The target was a peptidase inhibitor family I36 protein from Nonomuraea, or possibly one domain of it.

Target sequence: MKRMLISTSVAITAAAVALFSTSLPAAAKASSWNECGYRNVCTYYSANGGGRPARKSEGNLGRHSGVRSIFNNGSPGGWDHIKLTYEYRAGGEVHRAVRCIHQGEKKNIVVPGGGPVEVISAIWVSPWTAPCNG

Starting minibinder sequence: NSEAQVKRLEKLIEKLKATRGSPNAKLTAKYGDYTIILKNNADDPSQAPFTVVVKDGKSSYVYPGDSDAELLSSLLSVEEKFGVKLDASDFQ

Predicted structure:
């Protein structure tokens, strides 16, 4: 009783139904945060978790460049937050930033000028470890 | 984190939030060799709503945050890492 696809094939109507294919939300399936399995932290080269992950791990992540977004798909409990350290250049200076990525959080990493960042590390920490302790 | 520490930092957060709409929506203070800048970017969607910046002459350390709770966490992190006690009366 899923209406979609009755073989849609199967037929219909009237309204003719070349309906089958155009009603599928292919864009929704491909849109974001893919391939970040449960218990992983994942970084992405695109905003909004687009494309495949740049890196993914059940452990910590090390240094890598080109990152625009991050997903903490960690299991709740214990050390389930991420202390994210990253760098970017703005105004002729290198800036070192630190922020918390909370359990379950999907986040674009926004910096002046809108470019990607170099992730220095993403380290699993408790909710009581700075900068997650607010 | 003590209740007193949190209340002190919440006063600073309220002071920063009150800068919204001003031409210079930021607060600055000096603590020893550190210059600490709190920015209210609520009217600029291209940045995180709040940023805390610590400068020690050449290096820039940044703590972005999207909410009052994250701003509090950033201020706690700054106090811990740089050994400072941030007070609203020090910021202008």
């Amino acid at each position: 009783m899923k209406r979609m696809l009755i073989s849609t094939s199967v037929a219909i109507t009237a309204a003719a139904v070349a309906l089958f294919s155009t009603s599928l939300p292919a864009a929704a399936k491909a849109s974001s945060w893919n391939e970040c399995g449960y218990r992983n932290v994942c970084t992405y080269y695109s905003a909004n978790g687009g494309g495949r992950p740049a890196r993914k791990s059940e452990g910590n992540l090390g240094r890598h460049s080109g990152v625009r977004s991050i997903f903490n798909n960690g299991s709740p409990g214990g050390w389930d937050h991420i202390k994210l350290t990253y760098e970017y250049r703005a105004g002729g200076e290198v800036h070192r930033a630190v922020r918390c990525i909370h359990q379950g959080e999907k986040k674009n990493i926004v910096v002046p000028g809108g470019g990607p960042v170099e992730v220095i590390s993403a380290i699993w920490v408790s909710p009581w470890t700075a900068p997650c302790n607010g | 984190n003590s209740e007193a520490q949190v209340k002190r930092l919440e006063k600073l957060i309220e002071k920063l939030k009150a800068t919204r709409g001003s031409p210079n929506a930021k607060l600055t203070a000096k603590y020893g060799d550190y210059t600490i800048i709190l920015k209210n970017n609520a009217d600029d969607p291209s940045q995180a709503p709040f940023t805390v910046v610590v400068k020690d002459g050449k290096s820039s350390y940044v703590y972005p945050g999207d909410s009052d709770a994250e701003l509090l966490s950033s201020l706690l992190s700054v106090e811990e890492k740089f050994g400072v006690k941030l007070d609203a009366s020090d910021f202008q």

All structures and outcomes here are computational predictions that have not been tested in the lab.

## Mutant 1: position 60

The first change was S to L at position 60, on the binder's fourth strand. The serine lay against the target's H95 and hydrogen-bonded to it, while its backbone paired with the target's R96.

The binder's predicted grip loosened sharply, and the starting design remained the parent. The mutant could not be placed reliably on the target. Leucine has no side-chain hydrogen-bonding group, which may have been part of the cost.

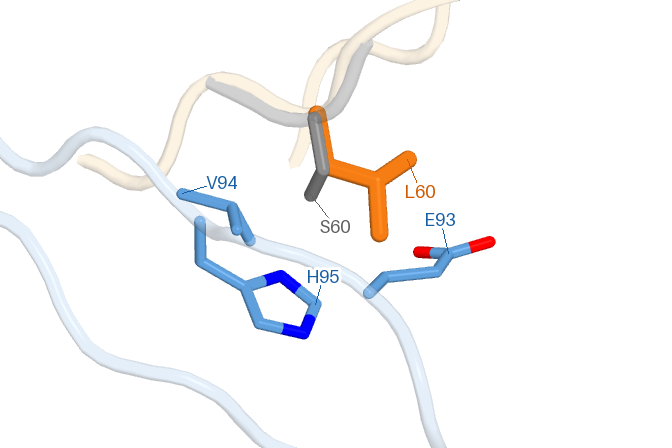
S to L at position 60, overlaid on the parent's pose near target E93, V94 and H95, with the old side chain gray, the new one orange and target residues blue. These views use one predicted model apiece and draw its polar contacts as dashes; the discussion ignores those that don't recur across predictions.

## Mutant 2: position 64

Farther along that strand came P to L at position 64, where the proline had rested against the target's R99.

The effect on predicted binding was a large reduction, and the change was dropped. No dependable complex emerged, so there were no new contacts to explain why.

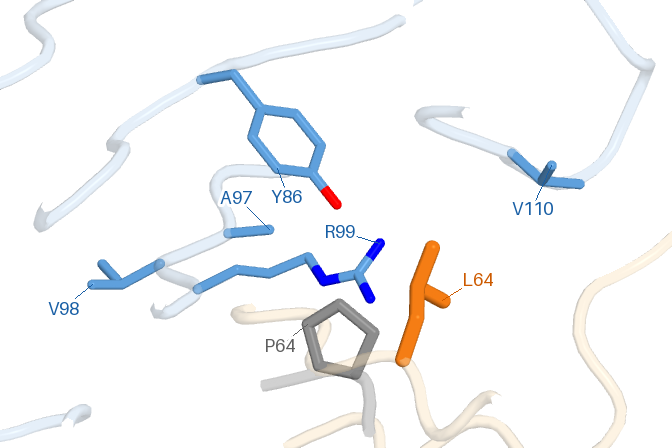
P to L at position 64, with target Y86, A97, V98 and R99.

## Mutant 3: positions 22, 59 and 64

This mutant combined S to L at position 22, S to T at position 59 and P to L at position 64. Both serines sat in loops without lasting target contact, while the proline touched the target's R99.

Together, the changes pushed predicted binding upward, and all three entered the new parent. L64 nestled against the target's Y86 and R99 and paired its backbone with V98. T59 grazed the target's E93, V94 and R96, and L22 made no lasting contact. The binder's S60 traded its hydrogen bond to H95 for bonds to E93 and V94, while two salt bridges disappeared, from binder D66 to target K107 and from binder E70 to target R99.

Longer pairing between the two proteins' strands probably outweighed those losses. Since L64 alone had fared badly, at least one loop change seemed to matter.

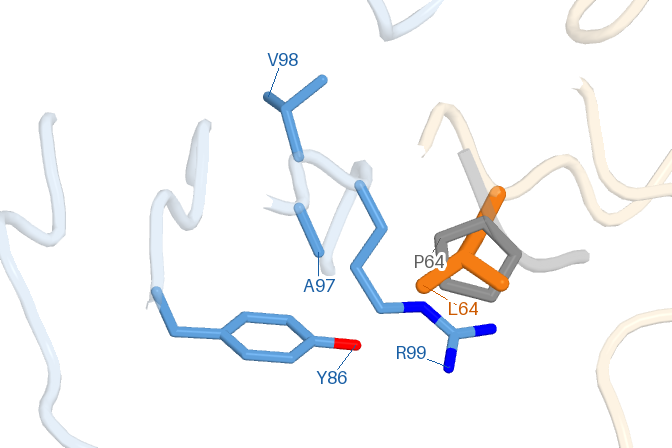
P to L at position 64, beside target Y86, A97, V98 and R99.

## Mutant 4: position 69

Next was A to G at position 69, in the binder's second helix. The alanine leaned on the target's N133 and made a backbone hydrogen bond to it.

This mutant was predicted to be a stronger binder than the parent, and replaced it. G69 only brushed the target's N133 and G134, so the contacts did not explain the gain. Removing the methyl group may have let the helix settle more comfortably beside the target's tail.

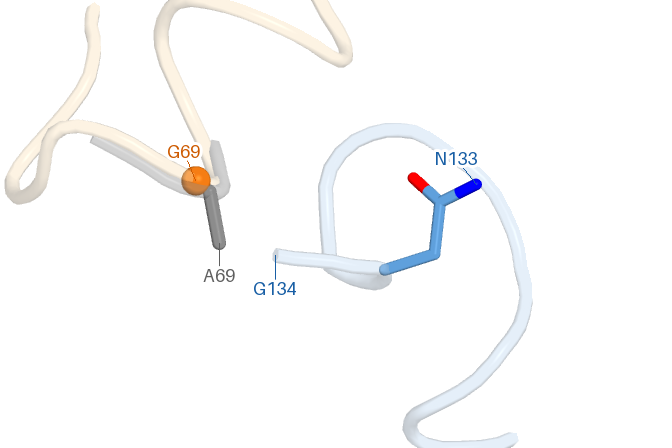
A to G at position 69, with target N133 and G134.

## Mutant 5: position 62

Back on the fourth strand, the change was V to H at position 62. The valine touched the target's A97, and its backbone paired with R96 and V98.

In the model, this made the binder far less sticky toward the target, and the parent stayed. No trustworthy binding arrangement was found. Perhaps the larger, polar ring was hard to accommodate alongside this parent's neighboring residues.

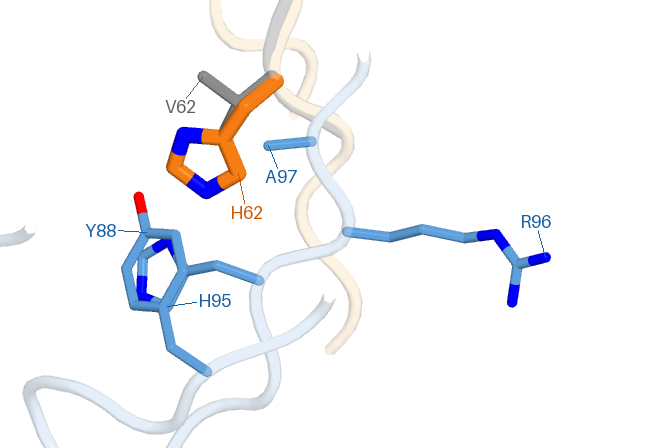
V to H at position 62, overlaid on the parent's pose near target Y88, H95, R96 and A97.

## Mutant 6: positions 60 and 62

Here S to P at position 60 accompanied V to W at position 62. The serine hydrogen-bonded to the target's E93, touched H95 and paired with the backbone of V94 and R96. The valine continued that pairing beside A97.

According to the model, the pair likely diminished binding greatly, and it was discarded. The binder's placement became uncertain. Proline lacks the backbone NH used in strand pairing, and tryptophan is very bulky, so either could have been responsible.

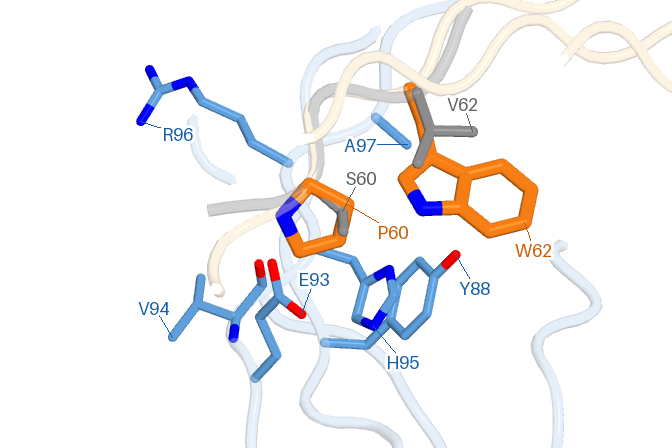
S to P at position 60 and V to W at position 62, overlaid on the parent's pose near target Y88 and E93 through A97.

## Mutant 7: positions 60, 62 and 69

Three changes came together: S to N at position 60, V to Y at position 62 and G to N at position 69. The serine and valine paired with the target's strand, and the glycine lightly touched its N133 and G134.

The modelled grip slackened drastically, leaving the parent in place. Without a reliable complex, no single change could be blamed, though crowding by tyrosine or at position 69 was plausible.

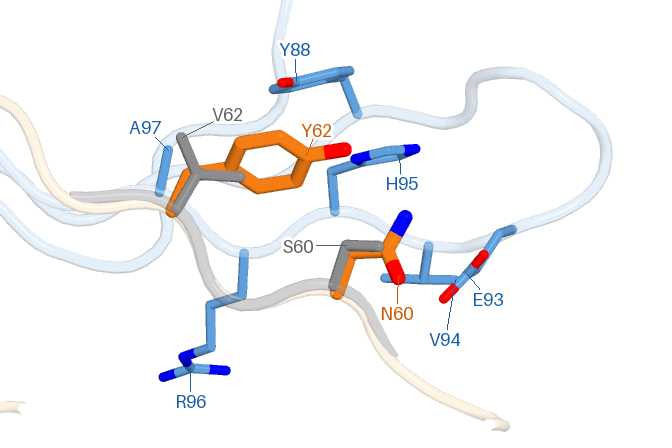
S to N at position 60 and V to Y at position 62, overlaid on the parent's pose near target Y88 and E93 through A97.

## Mutant 8: positions 66 and 70

This mutant carried D to Q at position 66, in a loop, and E to L at position 70, in the second helix. The aspartate formed a salt bridge with the target's R99, though it also sat near the like-charged E105. The glutamate hydrogen-bonded to the target's H102.

Judged against the parent, the computed effect was a steep drop in binding, and neither change was kept. The mutant had no clear docking position. Removing both acids probably cost more in polar contacts than it saved in repulsion.

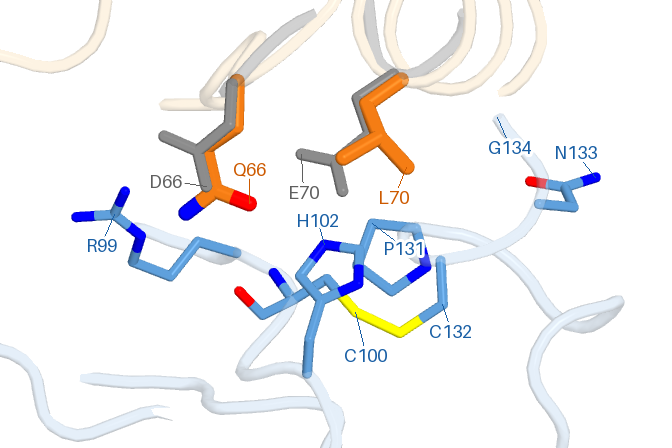
D to Q at position 66 and E to L at position 70, overlaid on the parent's pose near target R99, H102 and P131 through G134.

## Mutant 9: positions 50 and 60

F to Y at position 50 was paired with S to L at position 60. The phenylalanine, on the third strand, had no regular target contact, whereas the serine hydrogen-bonded to the target's E93 and lay against H95.

The pair drove predicted binding downward and was set aside. Y50 found no steady partner. L60 kept the backbone pairing and touched the target's E93 and H95, but the hydrogen bonds to E93 vanished, and the binder's L64 lost touch with Y86. This second setback involving leucine suggested that position 60 benefited from a small hydrogen-bonding side chain.

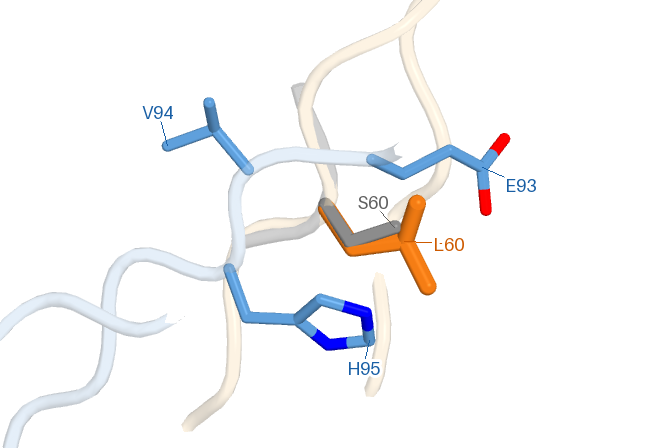
S to L at position 60, with target E93, V94 and H95.

## Mutant 10: position 59

In the loop before the fourth strand came T to W at position 59. The threonine had only skimmed the target's E93, V94 and R96.

The mutant was predicted to be a weaker binder than the parent, so threonine stayed. W59 lay against the target's E87 and V94, and the binder's K58 gained backbone pairing with V94, but S60 lost its backbone hydrogen bond to E93. The large ring may have shifted the loop into a less favorable position despite the added contact.

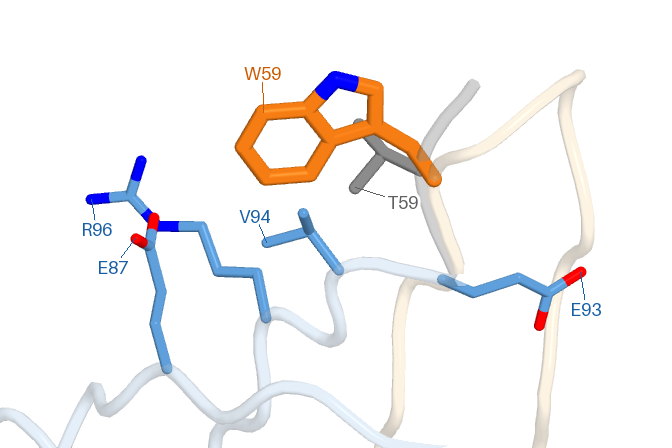
T to W at position 59, with target E87, E93, V94 and R96.

## Mutant 11: positions 60 and 62

This mutant joined S to N at position 60 with V to H at position 62. Besides pairing with the target's backbone, the serine contacted its E93 and H95, and the valine its A97.

In the prediction, the changes made the binder stickier toward the target, and both passed into the new parent. N60 hydrogen-bonded to E93 and touched H95. H62 kept the contact with A97 while also pressing against H95 and hydrogen-bonding to it. The backbone pairing survived. Elsewhere, binder T59 and E70 settled against target V94 and N133 respectively, while binder K55 lost its salt bridge to E93 and L64 its contact with Y86.

Histidine alone had fared very badly on the same parent, so its value depended on N60. The two side chains probably fitted jointly around the target's H95.

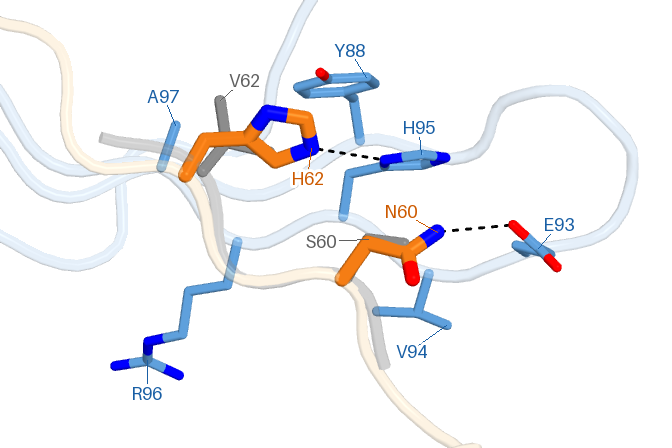
S to N at position 60 and V to H at position 62, with target Y88 and E93 through A97.

## Mutant 12: positions 66 and 70

The changes were D to S at position 66 and E to V at position 70. The aspartate bridged to the target's R99, while the glutamate hydrogen-bonded to H102 and rested on C132 and N133.

The model indicated that these likely weakened binding a great deal, and the parent was retained. S66 had no lasting target contact, and V70 touched the target's P131 and G134 instead. Binder G69 also lost a backbone hydrogen bond to N133, and S73 lost contact with A130. Nonpolar contact seemed a poor substitute for the two acids' interactions.

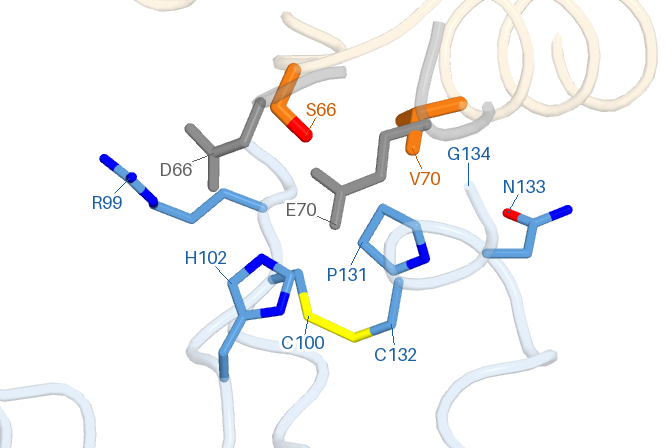
D to S at position 66 and E to V at position 70, with target R99, H102 and P131 through G134.

## Mutant 13: positions 62 and 64

H to Y at position 62 came with L to F at position 64. The histidine engaged the target's H95 and A97, the leucine touched R99, and both paired with the target's backbone.

The expected grip became much looser, and both changes were left behind. The complex was too uncertain to read. Two larger rings may have crowded the paired strands, and tyrosine might not have reproduced the hydrogen bond to H95.

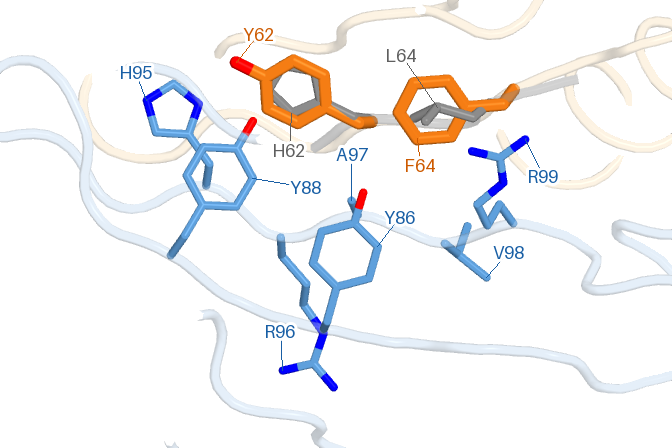
H to Y at position 62 and L to F at position 64, overlaid on the parent's pose near target Y86, Y88 and H95 through R99.

## Mutant 14: positions 58 and 64

This mutant combined K to E at position 58 with L to F at position 64. The loop lysine just reached the target's V94, while the leucine lay against R99 and paired with V98.

The predicted effect was a major reduction in binding, so the parent stood. E58 still only grazed V94. F64 touched A97 and R99 but lost the backbone bond to V98, and binder E70 came away from target C132. Phenylalanine may have pried the end of the strand loose, although the charge reversal could also have contributed.

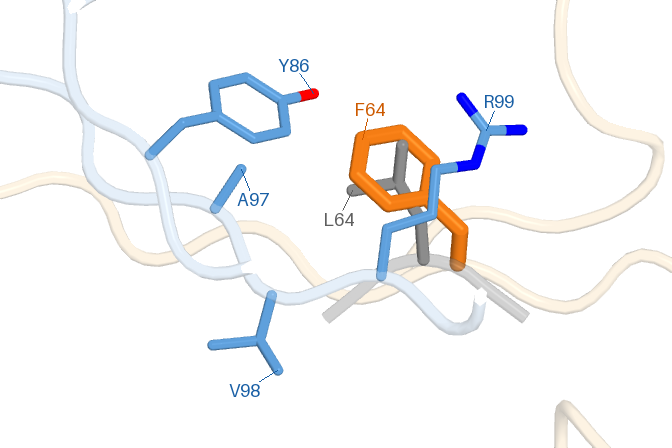
L to F at position 64, with target Y86, A97, V98 and R99.

## Mutant 15: position 70

E to I at position 70 was tried alone, replacing the glutamate that hydrogen-bonded to the target's H102 and touched C132 and N133.

It sent computed binding far downward and was not kept. No credible bound arrangement remained. Isoleucine's branched, nonpolar side chain could not supply the bond to H102, which suggested that losing the glutamate had also hurt mutants 8 and 12.

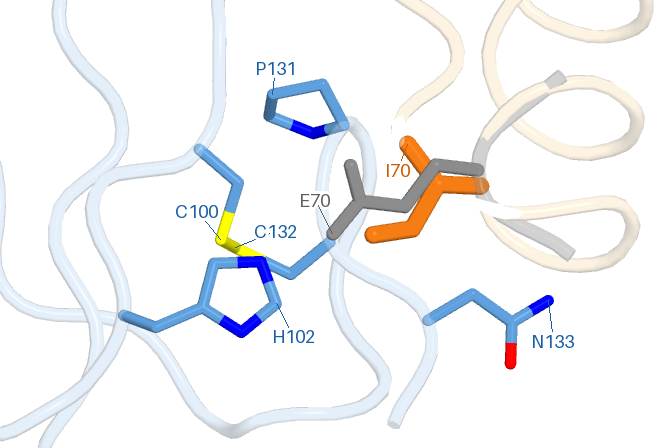
E to I at position 70, overlaid on the parent's pose near target H102, C132 and N133.

## Mutant 16: positions 60 and 73

N to H at position 60 was combined with S to V at position 73. The asparagine hydrogen-bonded to the target's E93 and touched H95, and the serine, in the second helix, sat against the target's A130.

Going by the model, the pair likely cut binding severely, and the parent was unchanged. The mutant could not be positioned with confidence. A histidine may have been too large beside H95, but its effect could not be separated from the valine's.

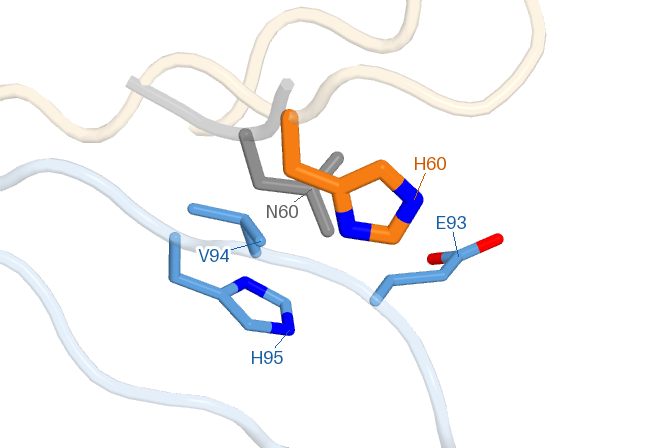
N to H at position 60, with target E93, V94 and H95.

## What the target wanted

The best design was mutant 11, predicted to bind far better than the start. It carried S to L at position 22, S to T at 59, S to N at 60, V to H at 62, P to L at 64 and A to G at 69.

Final sequence: NSEAQVKRLEKLIEKLKATRGLPNAKLTAKYGDYTIILKNNADDPSQAPFTVVVKDGKTNYHYLGDSDGELLSSLLSVEEKFGVKLDASDFQ

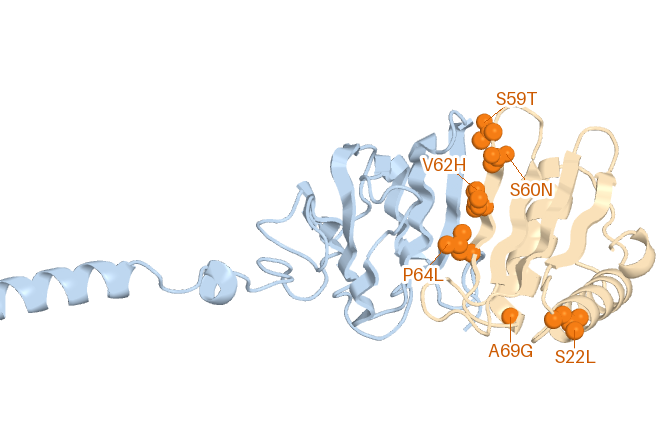
The final complex, with the target pale blue, the binder pale orange and side chains that differ from the start as orange spheres.

The predictions favored a binder strand paired with the target's V94, R96 and V98 through the backbones of positions 60, 62 and 64, with binder Y61 and Y63 resting on R96 and V98. Position 60 did best with a small polar side chain that reached the target's E93. Histidine at 62 engaged the target's H95, but helped only alongside N60. Leucine suited 64 only in company with the loop changes, so a change that failed alone could still pay off in combination.

Beyond the strand, the predictions favored threonine at 59, glycine at 69 beside the target's tail, and acids at 66 and 70 facing the target's R99 and H102. The case was firmer for E70, since D66 was never changed alone. They argued against leucine at 60, tryptophan at 59 and nonpolar residues at 70. Proline or histidine at 60, tyrosine or tryptophan at 62 and phenylalanine at 64 also looked worth avoiding, though each was tried only alongside other changes.